# Side chains at the interface of a RaiA minibinder

The target is the ribosome-associated translation inhibitor RaiA from Actinomycetota.

Target sequence: MQLQVKGKNLEVNDSIRSYVERKLQKLDRRVHELTRVEIELTVEKNPSIAESQVAEATVHLKGRTLRARETARDMKAAIDELADKLVRQVRDIHDKRVDGRKHFDEPELENPVEAEITES

Starting binder sequence: SMTLDELLLKLFELAYENPELEGAAIKRIDKRADKIDDAEDKGSGALEAIKERAAAMFYYLIQEIEANQ

Modelled complex:
């Protein structure tokens, strides 16, 4: 995906930019490489607003645009929630496209390590 | 050997070129991505093993798709 991060009422330093990039790897794994993603990070200055940290996203998929917004007391928490919300929205789109499609058997792999390590 | 990111890119290209396979390919990607996400969120010591297994499964899926073309 092609990621752009900008700030409104804050300067986006390398630390927060790297955090956005790392957390949006969840989305990157689920979208085409040409997908454009625009992130806007804002700090609300009104002291009566407890969740002053705002993370907003616009995701330009083929044939549609997704938008999401999350707030928190901490910017990294807002970004975490935003990433999870975007993944849910993309998954919902994907589920609608799967219905009525050709079934495709999963290849057998011997002794999948994640099955033994991760316990479900 | 191909990285997980390279295998994902190739799977998306194949799905884009073959609409009848798109749903199945996306389902496999989402399933493995969910396992990776959970391991990252927990800080699991198994993260690299989970990524390696995902890459192996994507590699075999790509081979199966290409063999049927």
């Amino acid at each position: 995906m092609q990621l752009q991060v900008k700030g409104k009422n804050l300067e986006v330093n390398d630390s927060i930019r790297s955090y956005v990039e790392r957390k949006l790897q969840k989305l990157d794994r689920r979208v085409h490489e040409l997908t454009r993603v625009e992130i806007e990070l804002t700090v609300e200055k009104n002291p009566s607003i407890a969740e002053s940290q705002v993370a907003e996203a616009t995701v330009h998929l083929k044939g549609r645009t997704l938008r999401a917004r999350e707030t928190a007391r901490d910017m990294k928490a807002a970004i975490d929630e935003l990433a999870d919300k975007l993944v849910r929205q993309v998954r919902d789109i994907h589920d609608k496209r799967v219905d009525g499609r050709k079934h495709f058997d999963e290849p057998e792999l011997e002794n999948p390590v994640e099955a033994e390590i991760t316990e479900s | 050997s191909m990285t997980l990111d390279e295998l994902l890119l190739k799977l998306f290209e194949l799905a884009y070129e073959n609409p009848e396979l798109e749903g199945a390919a996306i389902k496999r990607i989402d399933k493995r991505a969910d396992k990776i996400d959970d391991a990252e969120d927990k800080g699991s010591g198994a993260l690299e093993a989970i990524k390696e297994r995902a890459a192996a499964m994507f590699y075999y899926l790509i081979q199966e798709i290409e063999a049927n073309q």

All structures and outcomes described here are computed predictions, and none comes from an experiment.

## Binder helices 2 and 3

What happens when helix 2 takes two substitutions that preserve charge, R32K and D37E? The pair is expected to reduce affinity. In the starting design, binder R32 forms salt bridges with target E106 and E114, while binder D37 lies against target K26 and pairs with R29 and R30. The variant cannot be placed reliably on the target, so its contacts are unknown. Side-chain reach may matter even when charge is unchanged.

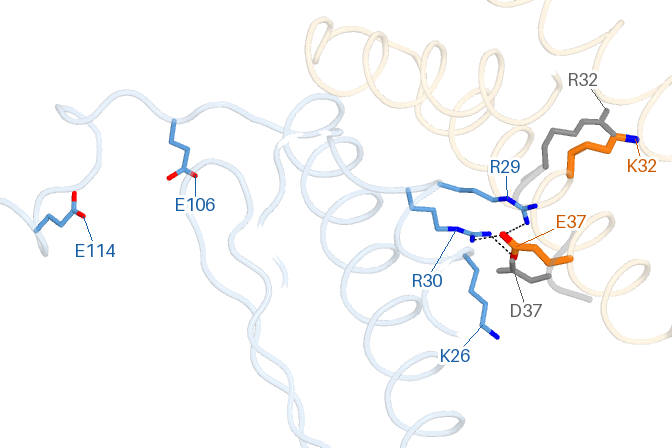
D37E and R32K are shown near target K26, R29, R30, E106 and E114, with old side chains in gray, new ones in orange and target residues in blue. Each close-up shows one of several predicted models, with close polar atoms joined by dashes; a bond that most other predictions lack is treated as absent in the text.

How do two leucines on the same helix fare, as R32L and D34L? A large reduction in affinity is expected, and the binding mode is uncertain. Leucine can reproduce neither the salt bridges of binder R32 nor those of binder D34 with target R30 and R91. Leaving these target arginines without their aspartate is a plausible cost, though the substitutions cannot be judged separately.

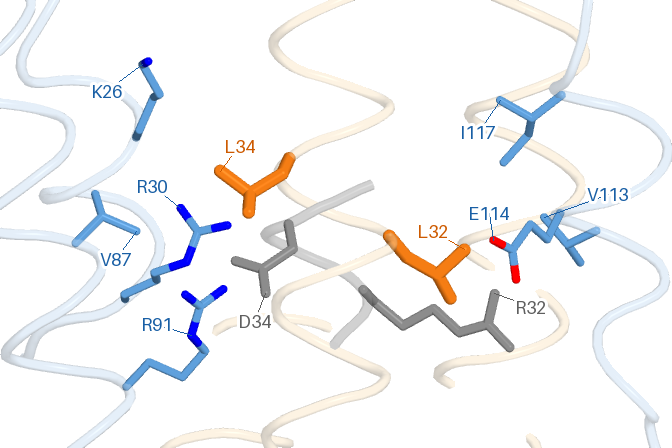
D34L and R32L appear with target residues including R30, R91 and E114.

What if two small residues grow, with G23D in helix 2 and A49F in helix 3? This is expected to reduce affinity. Binder G23 only grazes target V98, as binder A49 does target I117. Such light contacts do not explain the result, and the variant yields no dependable structure to examine.

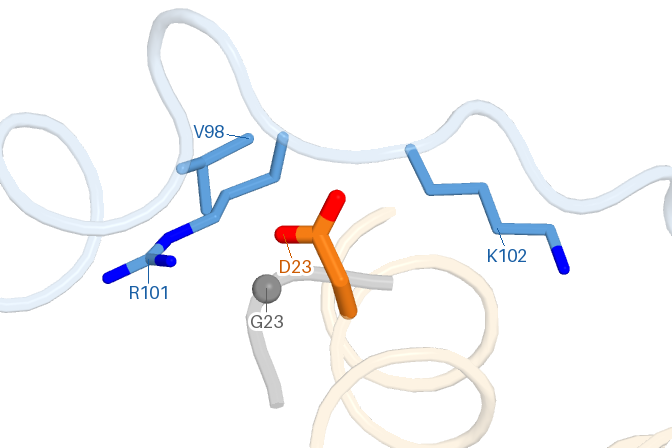
G23D is laid onto the earlier design's pose beside target V98, R101 and K102.

What follows from changing neighbors in helix 2, with A33R and D34W? Predicted affinity falls sharply. Binder A33 originally rests against target R30, which is also a partner of binder D34. The new arrangement is unresolved, but adding a positive charge beside that arginine while replacing the acid with a bulky ring would probably suit it poorly.

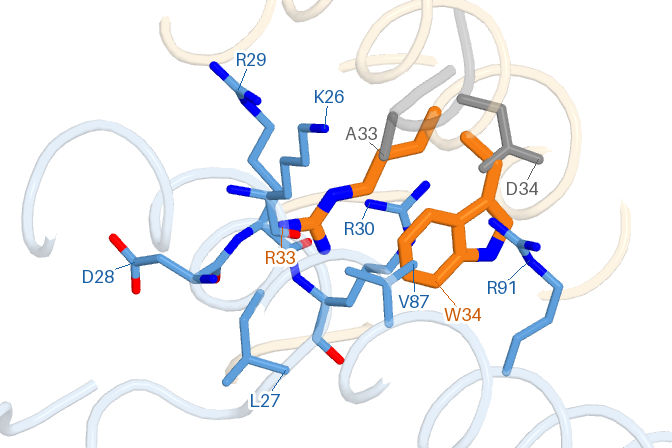
D34W and A33R are overlaid on the earlier design's pose near target R29, R30 and R91.

And R28W with D41P, both in helix 2? Together they are expected to reduce affinity greatly, and no trustworthy pose emerges. Binder R28 starts with a hydrogen bond to the backbone of target F104 and a contact with E106. Binder D41 pairs with target K26, although it also lies near the like-charged target D84. Proline may distort the helix, since it lacks a backbone hydrogen-bond donor, and tryptophan may be too bulky.

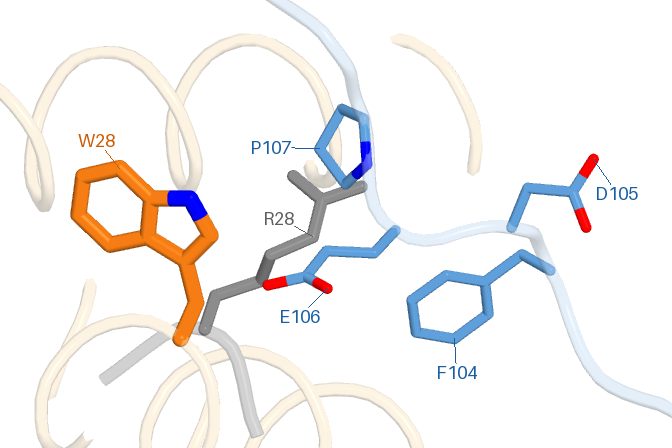
R28W is shown beside the target loop from F104 to P107.

Where do D34Y and E40L take helix 2? Affinity is expected to drop steeply. These substitutions remove the acids that pair with target R30 and R91, and with target R29, respectively, and the complex is too uncertain to read. Leucine, tryptophan and tyrosine at binder position 34 all accompany large predicted losses. That suggests the aspartate matters, although a second substitution is present each time.

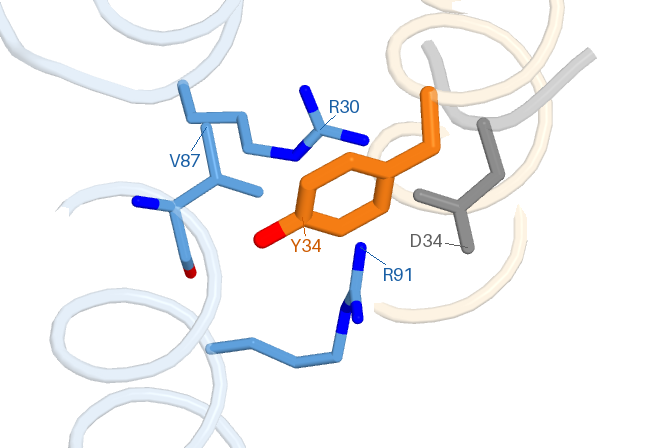
D34Y is placed on the earlier design's pose with target R30, V87 and R91.

What about I36R in helix 2 with R53E in helix 3? The expected effect is reduced affinity. Binder I36 originally leans on target R29, and binder R53 forms a salt bridge with target E114. Each substitution would bring like charges together, but without a reliable pose, repulsion remains an inference. The starting sequence is still the working design.

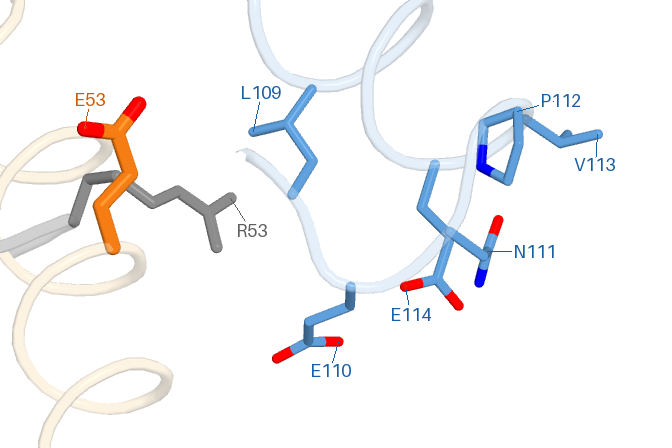
R53E is shown with the target stretch from L109 to E114.

## Binder helices 1 and 2

How does the binder respond to L9N in helix 1 and I26F in helix 2? The pair is expected to enhance affinity greatly, and it enters the working design. Binder L9 simply lies against target E33, whereas N9 keeps that contact and adds a hydrogen bond, as an amide can with a carboxylate. Binder F26 retains the contact of I26 with target H94 and extends to R97, offering a flat ring to these planar groups.

Elsewhere, binder Y16 gains a backbone hydrogen bond with target K62, binder D30 gains a salt bridge with target R91, and binder R53 loses its close packing with target E114. Either substitution, or both, could supply the benefit.

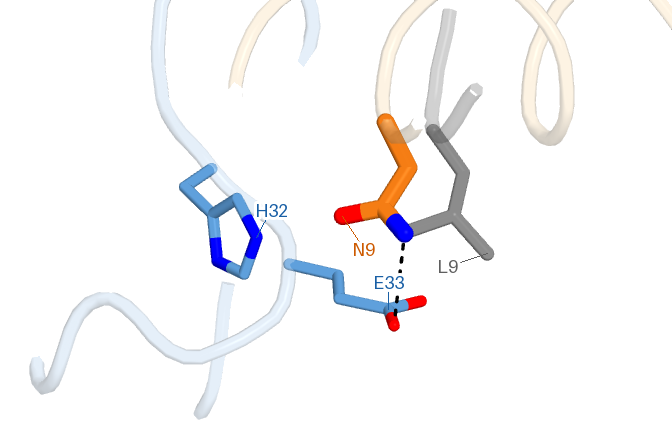
L9N is shown next to target H32 and E33.

What do G23Q and D37Y do to helix 2 of this design? They are expected to reduce affinity substantially. Binder G23 only brushes target R97, V98 and R101, while Q23 forms a hydrogen bond to the backbone of target D95. Binder Y37 still touches target K26 but loses the salt bridges to R29 and R30. The binder also shifts, separating its E22 from target R97. The new hydrogen bond apparently cannot make up for these losses.

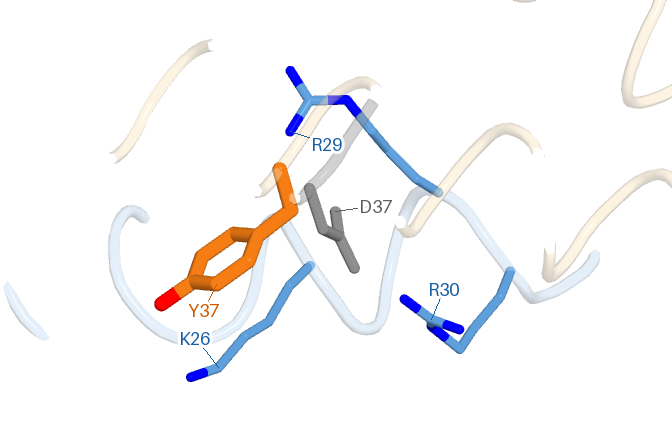
D37Y appears among target K26, R29 and R30.

If helix 1 takes N9G and F12Y, which way does the balance tip? Toward reduced affinity, the prediction says. Binder Y12 preserves the packing of F12 against target R30, V31 and H32 and adds hydrogen bonds to the backbone of R30 and V31. However, binder G9 has no lasting contact with target E33, and binder Y16 loses its backbone hydrogen bond with target K62. Glycine also tends to loosen helices, so the tyrosine need not be at fault.

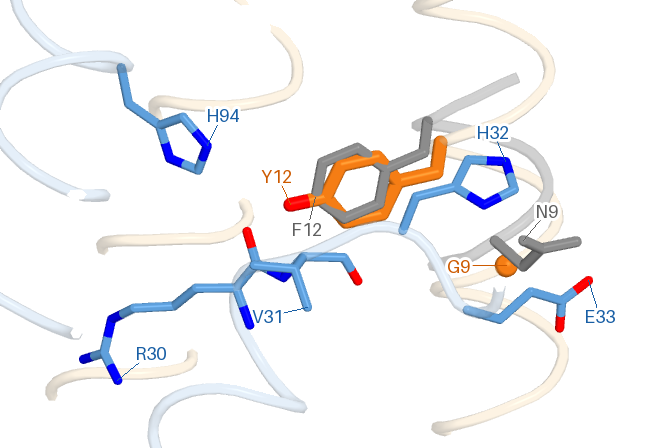
F12Y and N9G are shown with target R30, V31, H32, E33 and H94.

## Helix 2 and the target's basic residues

Does it matter if helix 2 carries R28K and D30E? Affinity is expected to stay about the same, so the working design is unchanged. Binder K28 keeps the salt bridge that R28 now makes with target E106, though with less packing. Binder E30 retains the links of D30 to target R91 and H94 and also pairs with target R30. The effects may offset each other, or the added salt bridge may be worth little.

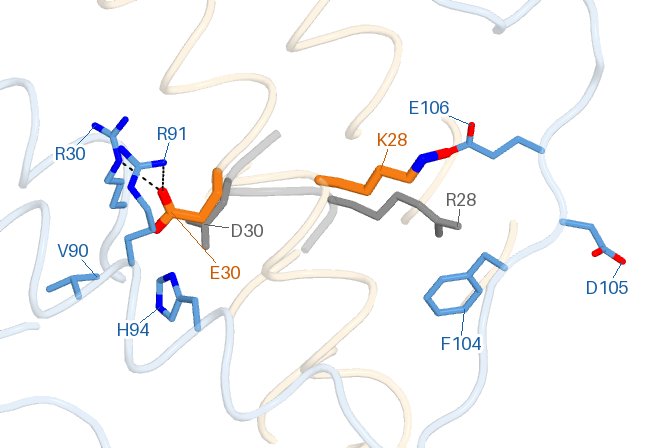
D30E and R28K appear with target residues including R30, R91, H94 and E106.

What does D37Y do on its own? It is expected to reduce affinity by a wide margin. The tyrosine maintains contact with target K26 but gives up the salt bridges to R29 and R30. Binder D41 also loses its pairing with target K26, and binder K51 comes near the like-charged target R29. This substitution is therefore costly without G23Q, most likely because so positive a patch favors a compact acid.

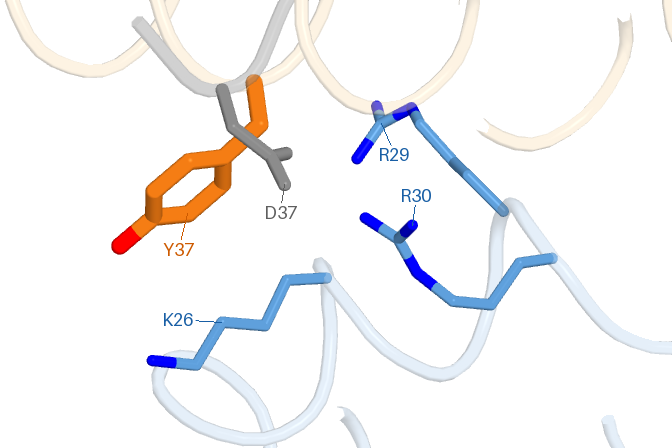
The single substitution D37Y is shown with target K26, R29 and R30.

And an aromatic ring one helical turn farther along, as E40F? This is expected to enhance affinity, and it is carried forward. Binder position 40 trades its salt bridge with target R29 for packing against target R22 and Q25. Target R29 still has binder D37 as a partner, which may make the trade affordable. Contacts also rearrange around target H94, which gains binder E22 and loses binder D30, so the benefit may not be wholly local.

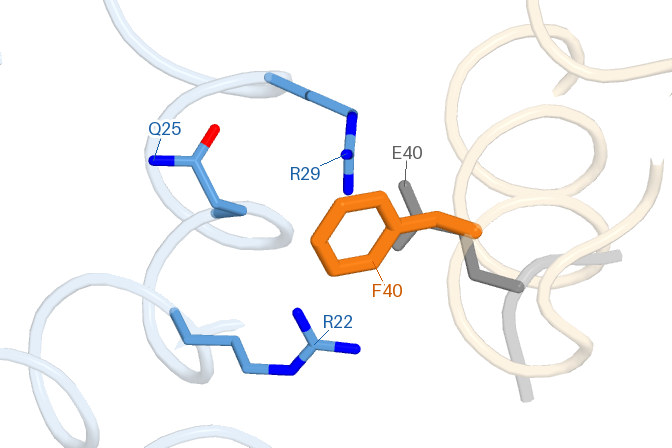
E40F is shown near target R22, Q25 and R29.

## The target segment from H94 to L109

What comes of L21Y and R28L in helix 2? Enhanced affinity is expected, and both join the working design. Binder L21 touches target K102 and F104, while Y21 keeps only K102. Binder L28 gives up the arginine's salt bridge to target E106 and its hydrogen bonds to the backbone of F104 and D105, settling against F104 and E106 instead.

The pose shifts, and target H94 returns from binder E22 to binder D30. Leucine against a phenyl ring is a plausible nonpolar match, but neither substitution can take the credit alone.

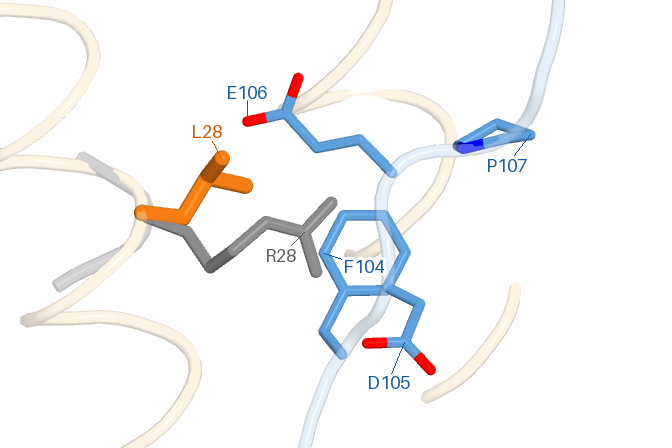
R28L is shown beside target F104, D105, E106 and P107.

How do two tyrosines in helix 2, F26Y and R32Y, compare? They leave predicted affinity essentially unchanged and are not retained. Binder Y26 meets target H94 and R97 just as F26 does. Binder Y32 replaces a salt bridge to target E106 with a hydrogen bond and packing, which suggests that a neutral polar partner can serve there.

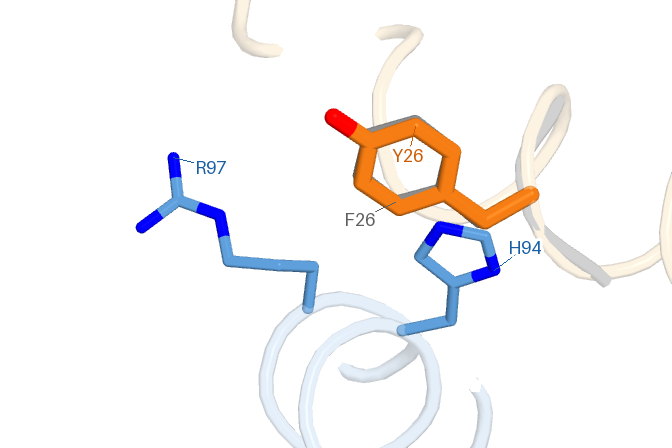
F26Y is shown with target H94 and R97.

What if R32K in helix 2 is paired with A56I in helix 3? Affinity is expected to hold roughly steady, and the working design stays as it is. Binder K32 preserves the salt bridge to target E106. Binder A56 has no consistent target contact, and I56 only skims target L109. The tolerance of lysine here hints that D37E causes the loss in the R32K and D37E variant, though the surrounding sequences differ.

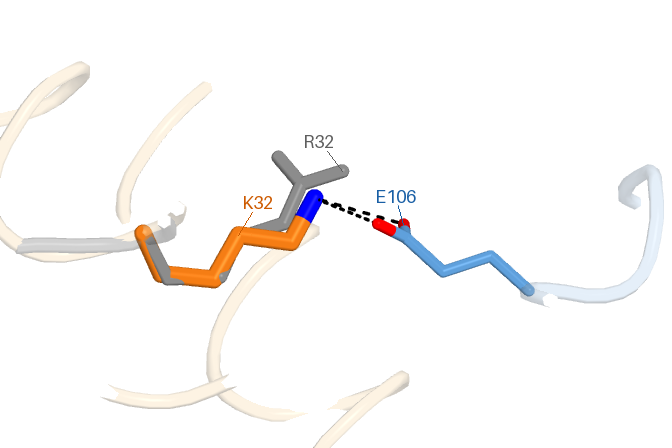
R32K is shown opposite target E106.

## The whole interface

The best design of the series carries L9N, L21Y, I26F, R28L and E40F, which together are expected to enhance affinity greatly over the start. Its interface is predicted with confidence.

Final binder sequence: SMTLDELLNKLFELAYENPEYEGAAFKLIDKRADKIDDAFDKGSGALEAIKERAAAMFYYLIQEIEANQ

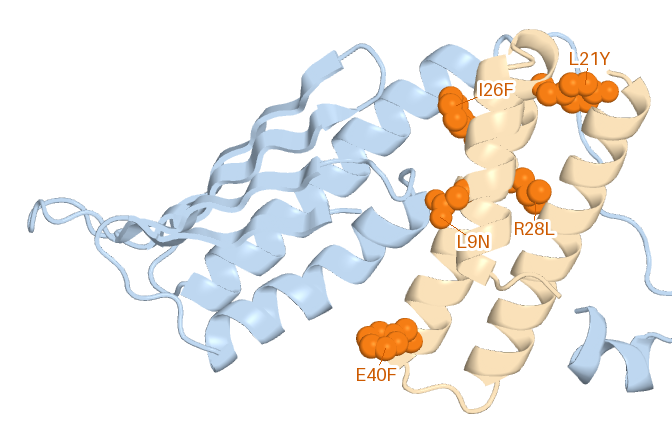
The final complex shows the target in pale blue and the binder in pale orange, with side chains that differ from the start as orange spheres.

What, then, does RaiA want from a binder? The predictions favor an acidic face on helix 2, with binder D37 meeting target R29 and R30, and binder D34 meeting target R30 and R91. The evidence is most direct for D37. At binder position 30, either acid appears to serve.

Around that face, they favor an aromatic ring at binder position 26 against target H94 and R97, and binder L28 against target F104, accompanied by binder Y21 at target K102. Phenylalanine is preferred to glutamate at binder position 40, although its target contacts do not persist in the final model. Binder position 32 appears to accept arginine, lysine or tyrosine opposite target E106. On helix 1, the favored design has N9 hydrogen bonding to target E33 and F12 covering target R30 through H32.

The predictions argue against replacing binder D34 or D37 with large uncharged residues. More tentatively, since these changes come in pairs, they also disfavor larger side chains at binder G23, introducing glycine or proline into the contacting helices, and adding positive charge beside target R29 and R30.